# Mutating a minibinder against a dioxygenase beta subunit

This site poses a problem of mixed chemistry. A helix on the target interleaves leucines with arginines, and the neighbouring strands and loops present both greasy side chains and polar backbone. A binder has to cover the hydrophobic surface without stranding the charges and hydrogen-bonding groups beside it.

The target is the beta subunit of an aromatic-ring-hydroxylating dioxygenase from Corynebacterium: MSPFLSDVRVQSAIELIWHEAALLDRKDYPTWEKLFSDDGYYIVPVDPETEDFENSLNMIYDDARLRHLRVERLIQGFSPSAVAAATTVRTVSRFEVLEVSDSDVVIRSAQIITAHKRNETRNLGAEMTHRIRLAANGHNGTDLIVQKVARLIDSQDAIGAAGFLI

The first parent sequence is a 77-residue minibinder: SELEELFEEMIEKYGVEVTDEYIYLKDPDDGEEYLVSKQEPFSRKELLKLFTALFVGLSPDISDEELAEAIRKELSR

The two are predicted to dock like this:
Amino acid sequence: MSPFLSDVRVQSAIELIWHEAALLDRKDYPTWEKLFSDDGYYIVPVDPETEDFENSLNMIYDDARLRHLRVERLIQGFSPSAVAAATTVRTVSRFEVLEVSDSDVVIRSAQIITAHKRNETRNLGAEMTHRIRLAANGHNGTDLIVQKVARLIDSQDAIGAAGFLI
Amino acid sequence: SELEELFEEMIEKYGVEVTDEYIYLKDPDDGEEYLVSKQEPFSRKELLKLFTALFVGLSPDISDEELAEAIRKELSR
């Protein structure tokens, strides 16, 4: 299915996505934020079928400024007397290359997050799509996320909050 | 409307931060955070409805009447 797994551009995109997943589980939100290009968007749509995010209702629709605000809120939320954030572990797998060019990789994947907080464990499943702008020289850490879309499998049901980034 | 009045009561009671660019709350009881950003085709009321549905744990497709009832329950806690 994926003849592109030997393509170094695809390998680089997958490595970035796995790095992102590790950062989020470590709650290294400042480093996560830097993975995005200045024009990048972080999107969690309500309608799992939409591809017109600008004209659709989204649970998250963050440009750089709003991503930064969200990160600031998450960091400021920890105090000695406050309820601790959820502990998470996530897997990202089943990569499907939708587009590969000299400048971009568009890749779909499956994400499952197990989150535990206050004696409660929940699972969030999502279909992820990343558009990644490749660095001109291909060096690690210079590829950037231009668009991250998380399509939650239960986005139209009673989801509640996630006290962590998806 | 009654729903809009209920939104204002909720905002006041929980200290929901509402600006031209976002709606935000950190729940002091459980530490959950809710942030819904401005989205151009949608009004403040529509975004408050989405925000509140997430906060009380209901479907984003909820009717105004069902949401109002849920807010009344939440405010009485």
């Amino acid at each position: 299915m994926s003849p592109f797994l030997s393509d170094v551009r695809v390998q680089s995109a997958i490595e970035l996505i796995w790095h992102e997943a590790a950062l989020l589980d470590r709650k290294d939100y400042p480093t996560w934020e830097k993975l995005f290009s200045d024009d990048g968007y972080y999107i969690v749509p309500v309608d799992p079928e939409t591809e017109d995010f600008e004209n659709s209702l989204n649970m998250i629709y963050d440009d750089a400024r709003l991503r930064h605000l969200r990160v600031e809120r998450l960091i400021q939320g920890f105090s000695p007397s406050a309820v601790a954030a959820a502990t998470t572990v996530r897997t990202v797998s089943r990569f499907e290359v939708l587009e590969v060019s000299d400048s971009d990789v568009v890749i779909r994947s499956a994400q499952i997050i197990t989150a535990h907080k206050r004696n409660e464990t929940r699972n969030l499943g999502a279909e992820m799509t990343h558009r990644i702008r490749l660095a001109a020289n291909g060096h690690n850490g210079t590829d950037l996320i231009v668009q991250k879309v998380a399509r939650l499998i239960d986005s139209q049901d009673a989801i509640g909050a996630a006290g962590f980034l998806i | 409307s009654e729903l809009e009045e209920l939104f204002e009561e909720m905002i006041e009671k929980y200290g929901v931060e509402v600006t031209d660019e976002y709606i935000y709350l950190k729940d002091p009881d459980d530490g959950e955070e809710y942030l819904v950003s401005k989205q151009e085709p949608f009004s403040r009321k529509e975004l408050l409805k989405l925000f509140t549905a997430l906060f009380v744990g209901l479907s984003p497709d909820i009717s105004d009447e069902e949401l109002a009832e849920a807010i009344r329950k939440e405010l009485s806690r």

None of these binders has been made or assayed, so every structure and binding effect is a prediction. Each trial mutates the parent sequence, meaning the best binder so far, and is compared with it.

## Trial 1: Glu21Tyr and Ser59His

These loop mutations make the modelled interaction much weaker. Tyrosine cannot keep the glutamate's salt bridge to target Arg65, and histidine rests on target Gln156 without the serine's hydrogen bond to its backbone. The binder also shifts. Either polar loss could be responsible, and the parent stays.

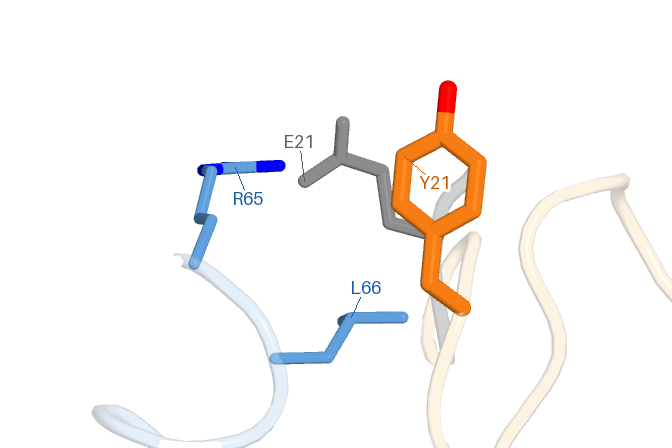
Glu21Tyr near target Arg65 and Leu66, with the old side chain gray, the new one orange and target residues blue. Here and below, any dashes link polar atoms that lie close in one sampled model; the text counts only contacts that most of the models share.

## Trial 2: Glu21Gln, Tyr22Asp, Glu33Arg and Tyr34Arg

The modelled interaction weakens sharply, and no reliable bound arrangement emerges. In the parent, Glu21 pairs with target Arg65, while strand residues Tyr22, Glu33 and Tyr34 touch target Leu69, Arg73 and Ala161. Adding arginines near an arginine-rich helix plausibly causes repulsion, though that is only an inference.

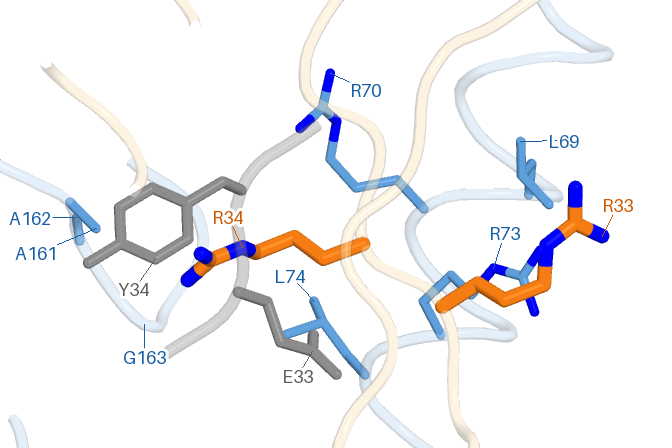
Tyr34Arg and Glu33Arg laid onto the parent's pose, near target Arg70, Arg73, Leu74 and Ala161.

## Trial 3: Tyr22His and Tyr34Phe

This pair of strand mutations gives a weaker modelled interaction. His22 has no consistent partner, whereas the tyrosine lay against target Leu69 and hydrogen-bonded to Arg73. In a shifted pose, Phe34 trades target Ala161 for Ile60, Ala158, Ile159 and Ala162, apparently without making up the loss.

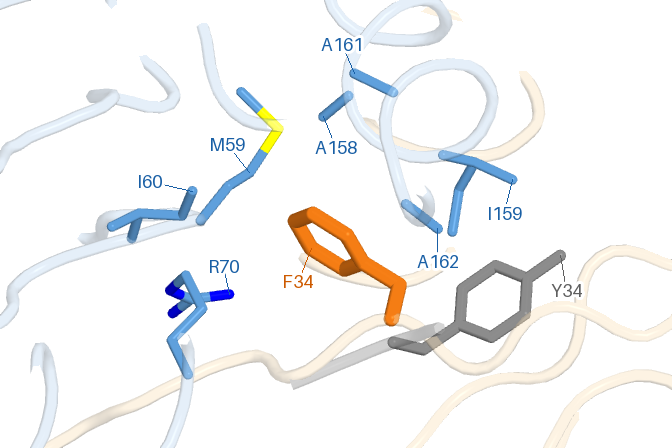
Tyr34Phe among target Ile60, Ala158, Ile159, Ala161 and Ala162.

## Trial 4: Glu33Pro and Leu50Lys

Here the modelled interaction becomes far weaker. As the binder moves, position 33 in the third strand leaves target Arg73 and Leu74 for Phe78. In the second helix, Lys50 keeps target Leu57 but loses Met59. Proline may distort the strand, and a charge suits that hydrophobic patch poorly.

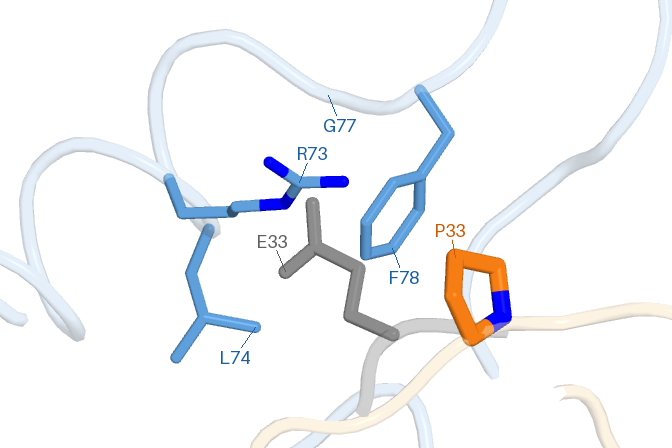
Glu33Pro near target Arg73, Leu74, Gly77 and Phe78.

## Trial 5: Leu35Phe and Pro41Lys

The modelled interaction gets stronger. In the third strand, Phe35 keeps the leucine's contacts with target Leu69 and Arg70, including a hydrogen bond from the binder backbone, and also reaches Arg73. A flat ring suits the long arginine side chains. Loop residue Lys41 hydrogen-bonds to target Asn55, which proline only leaned against. Either could help, and both enter the parent sequence.

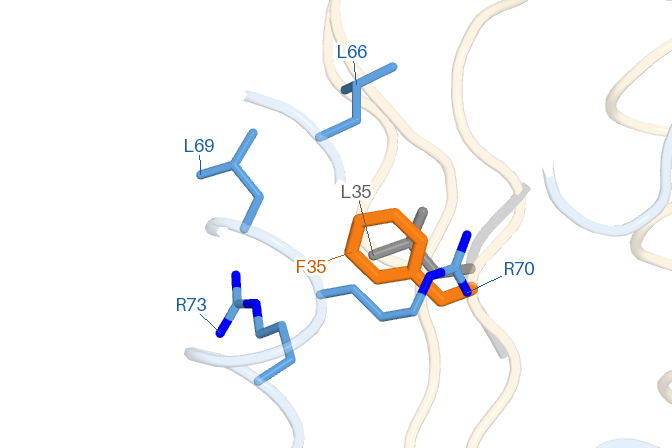
Leu35Phe against target Leu66, Leu69, Arg70 and Arg73.

## Trial 6: Asp30Tyr and Leu54Tyr

With these tyrosines, the modelled interaction is weaker. Loop residue Tyr30 retains its backbone hydrogen bond to target Lys117 and adds contact with Arg118. Helix residue Tyr54 still touches target Met59, while gaining Ile159 and a hydrogen bond to the Ser155 backbone. However, binder Leu50 loses target Met59 and binder Asp61 loses target Gln156, so the added bulk may displace existing contacts.

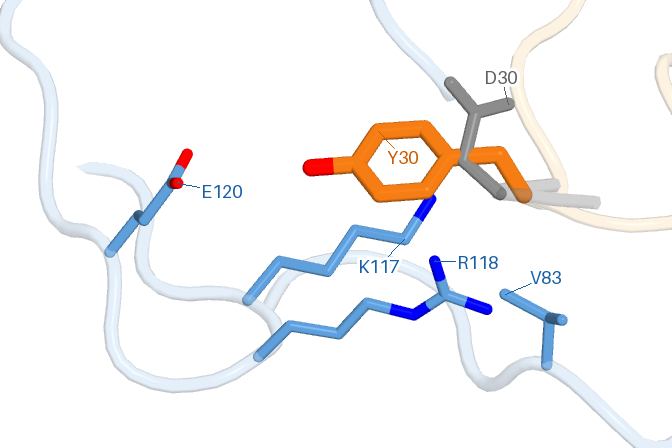
Asp30Tyr near target Val83, Lys117, Arg118 and Glu120.

## Trial 7: Pro28Phe, Asp29Glu, Asp30Arg and Gln39Leu

A much weaker modelled interaction follows these loop mutations. Phe28 stays peripheral, Glu29 loses a backbone hydrogen bond to target Arg118, and Arg30 keeps the one to Lys117. Leu39 still meets target Tyr61 but cannot replace the glutamine's hydrogen bonds to the backbone and side chain of Asn58, a likely cost.

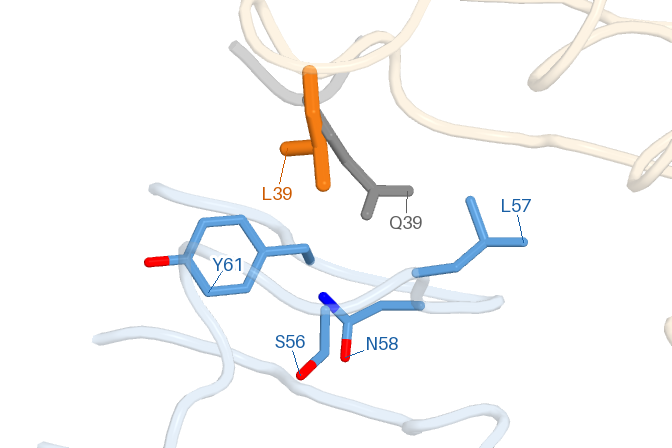
Gln39Leu beside target Ser56, Leu57, Asn58 and Tyr61.

## Trial 8: Leu54Val and Leu58Trp

The modelled interaction is again far weaker. The shorter valine in the second helix no longer reaches target Met59. Loop residue Trp58, like the leucine before it, only skims target Asp157 and Ala158, and binder Pro60 and Asp61 both lose target Gln156. The large ring seems to offer little in return.

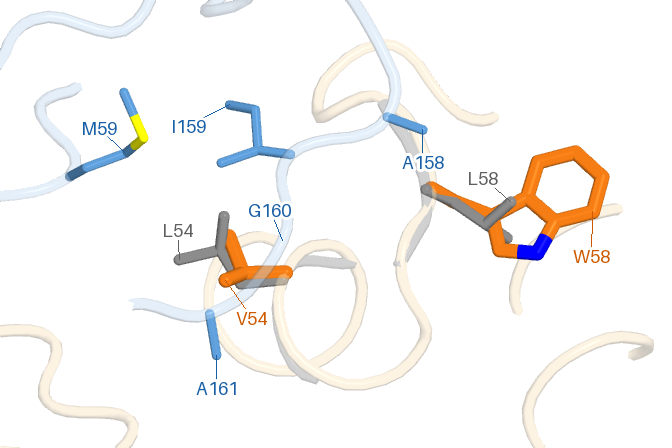
Leu54Val and Leu58Trp near target Met59, Ala158, Ile159 and Ala161.

## Trial 9: Lys26Tyr, Lys41Glu, Phe42Leu and Gly57Asn

Together these weaken the modelled interaction greatly, leaving the binder's placement uncertain. In the parent, strand residue Lys26 hydrogen-bonds to the backbone of target Gly77. Among the loops, Lys41 bonds to target Asn55, Phe42 covers Asn55 through Leu57, and Gly57 grazes Ala158. Glu41 might be repelled by target Glu54, but no cause is isolated.

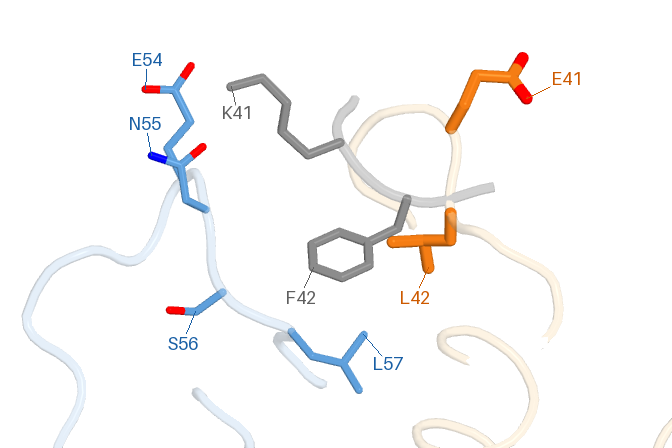
Phe42Leu and Lys41Glu near target Glu54, Asn55, Ser56 and Leu57.

## Trial 10: Glu17Tyr and Pro60His

The result is a far weaker modelled interaction, with no dependable pose. Tyrosine removes the first strand's salt bridge partner for target Arg73, and histidine replaces a loop proline that nestled against target Val46 and Gln156. Their shares of the loss cannot be separated.

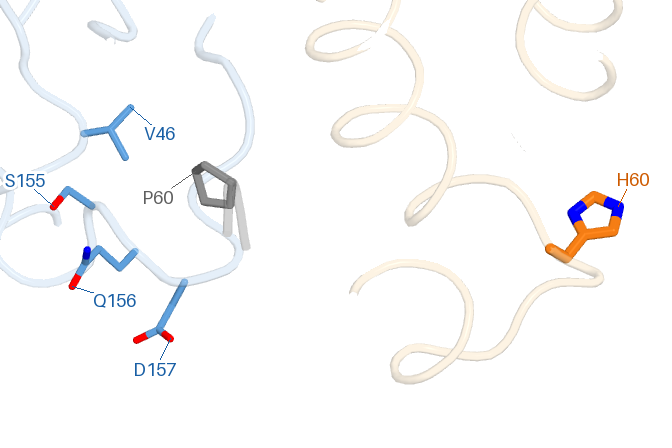
Pro60His laid onto the parent's pose, near target Val46, Ser155, Gln156 and Asp157.

## Trial 11: Glu33Pro, Tyr34Phe, Phe35Ile and Lys41Gly

The modelled interaction weakens. Along the third strand, Pro33 touches target Arg73 as well as Leu74, and Phe34 stays on Ala161. Ile35, however, loses target Leu69, and Gly41 has no side chain to offer Asn55. Those losses fit the idea that the phenylalanine, the lysine or both are useful, so the parent keeps them.

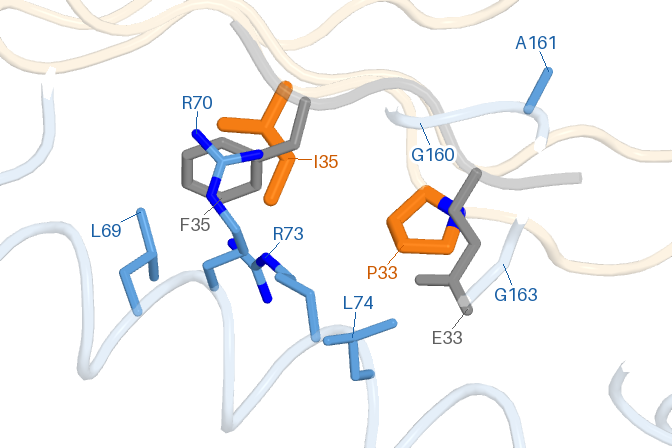
Phe35Ile and Glu33Pro against target Leu69, Arg70, Arg73 and Leu74.

## Trial 12: Lys26Tyr, Lys38Trp, Leu58Val and Pro60Tyr

This time the modelled interaction is essentially unchanged. Tyr26 preserves the hydrogen bond to the target Gly77 backbone, adds one to the Val83 backbone and touches Ala82. In the loops, Trp38 and Val58 make little contact, while Tyr60 leaves target Val46 and Gln156 for Leu57. Hydrogen bonds to target Arg73, Asp62 and Gln156 disappear, perhaps cancelling the gains. The parent is retained.

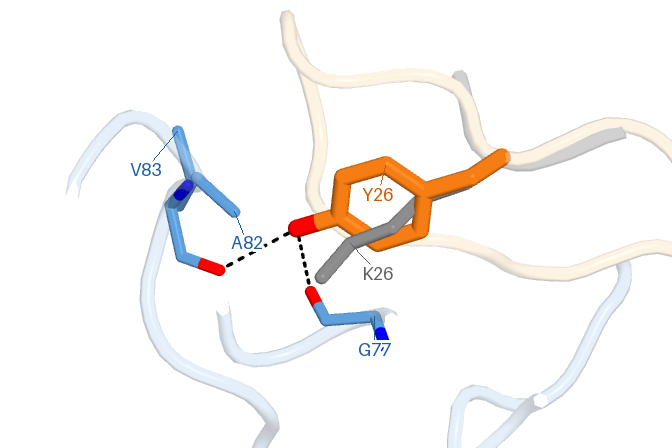
Lys26Tyr beside target Gly77, Ala82 and Val83.

## Trial 13: Glu21Asp, Asp30Thr, Glu33Ile and Leu58Val

These mutations strengthen the modelled interaction, though their own contacts hardly explain why. Asp21 keeps the salt bridge to target Arg65, Thr30 keeps the backbone bond to Lys117, and Val58 remains marginal. Ile33 sits on target Leu74, plausibly a better hydrophobic match than glutamate. Elsewhere, binder Lys41 gains a salt bridge to target Glu54, although binder Lys38 approaches the like-charged target Arg65. All four mutations join the parent sequence.

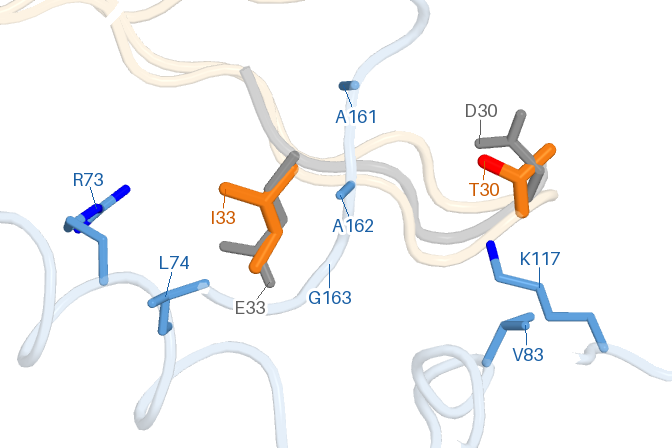
Glu33Ile and Asp30Thr near target Arg73, Leu74, Val83 and Lys117.

## Trial 14: Ser37Thr and Gln39Asn

Conservative as they look, these make the modelled interaction much weaker. Strand residue Thr37 keeps the serine's contacts with target Asp62 and Leu66. Asn39, a methylene shorter than glutamine, loses the hydrogen bonds to target Asn58, and the nearby salt bridge from binder Lys41 also goes. Insufficient reach is the likelier explanation.

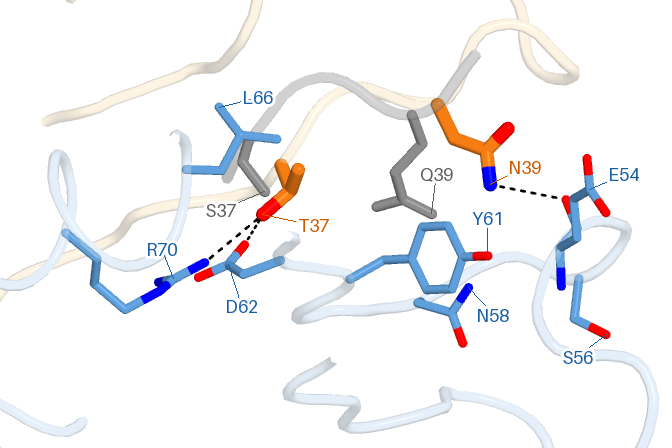
Ser37Thr and Gln39Asn near target Asn58, Tyr61, Asp62 and Leu66.

## Trial 15: Lys26Leu, Asp29Leu, Ser37Gln and Phe42Leu

The modelled interaction falls off steeply. Leu26 cannot hydrogen-bond to target Gly77, and loop residue Leu29 finds no partner. Gln37 exchanges the bond to target Asp62 for one to Arg70. Leu42 holds only target Leu57, giving up Asn55 and Ser56, and binder Lys41 loses its polar contacts too. The damage may well be cumulative.

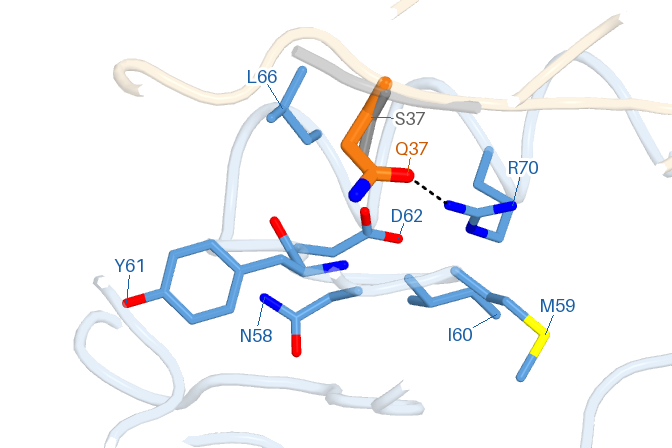
Ser37Gln among target Ile60, Tyr61, Asp62, Leu66 and Arg70.

## Trial 16: Phe35Met, Gln39Val, Lys41Glu and Leu50Ile

This set leaves the modelled interaction far weaker. The pose shifts, with Met35 losing target Arg73, Val39 the hydrogen bonds to Asn58, and Ile50 the contact with Met59. Glu41 gives up the lysine's bonds to target Glu54 and Asn55, as expected for an acid beside an acid. Any of these could contribute.

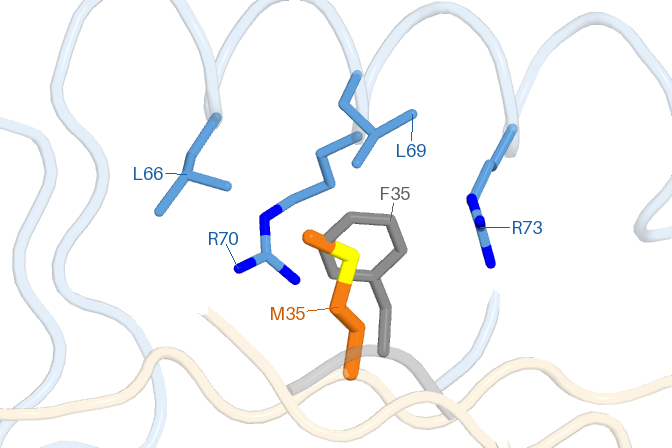
Phe35Met against target Leu66, Leu69, Arg70 and Arg73.

## The resulting binder

The best design comes from trial 13: SELEELFEEMIEKYGVEVTDDYIYLKDPDTGEIYFVSKQEKFSRKELLKLFTALFVGVSPDISDEELAEAIRKELSR

It carries Glu21Asp, Asp30Thr, Glu33Ile, Leu35Phe, Pro41Lys and Leu58Val. Its modelled interaction is much stronger than that of the starting binder, and the interface is confidently predicted.

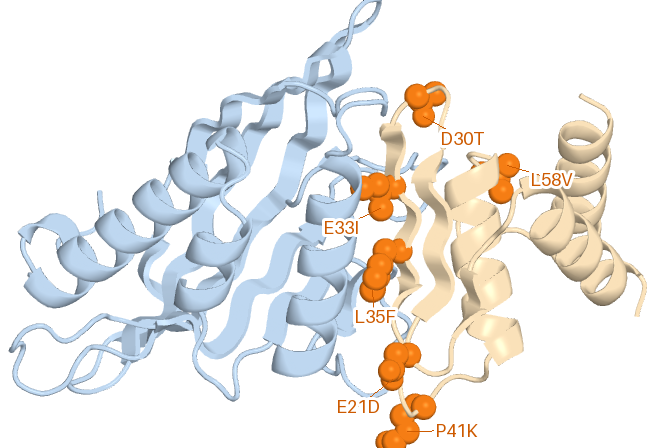
The whole final complex, with the target pale blue, the binder pale orange and side chains that differ from the start as orange spheres.

## What this target wants

Since mutations always came in groups, these preferences are inferences. Along the target helix, the predictions favor acids at binder positions 17 and 21 for Arg73 and Arg65, with an aromatic ring at 35 spanning Leu69, Arg70 and Arg73. Binder Tyr22 and Ile33 cover the target's leucines, and the small Ser37 bonds to target Asp62.

At the target's Glu54 to Met59 segment, they favor glutamine at binder position 39, long and polar enough to engage Asn58, then lysine at 41 and phenylalanine at 42. Leucines at binder positions 50 and 54 cover target Met59. At the edges, a hydrogen-bond donor at binder position 26 suits the target Gly77 backbone, and binder Ser59, Pro60 and Asp61 hold target Gln156.

The predictions argue against removing the acids, adding arginines opposite the target helix, reversing the charge at binder position 41, or shortening the side chains at 39, 42 and 54. Extra bulk appears to bring little when existing hydrogen bonds are lost along the way.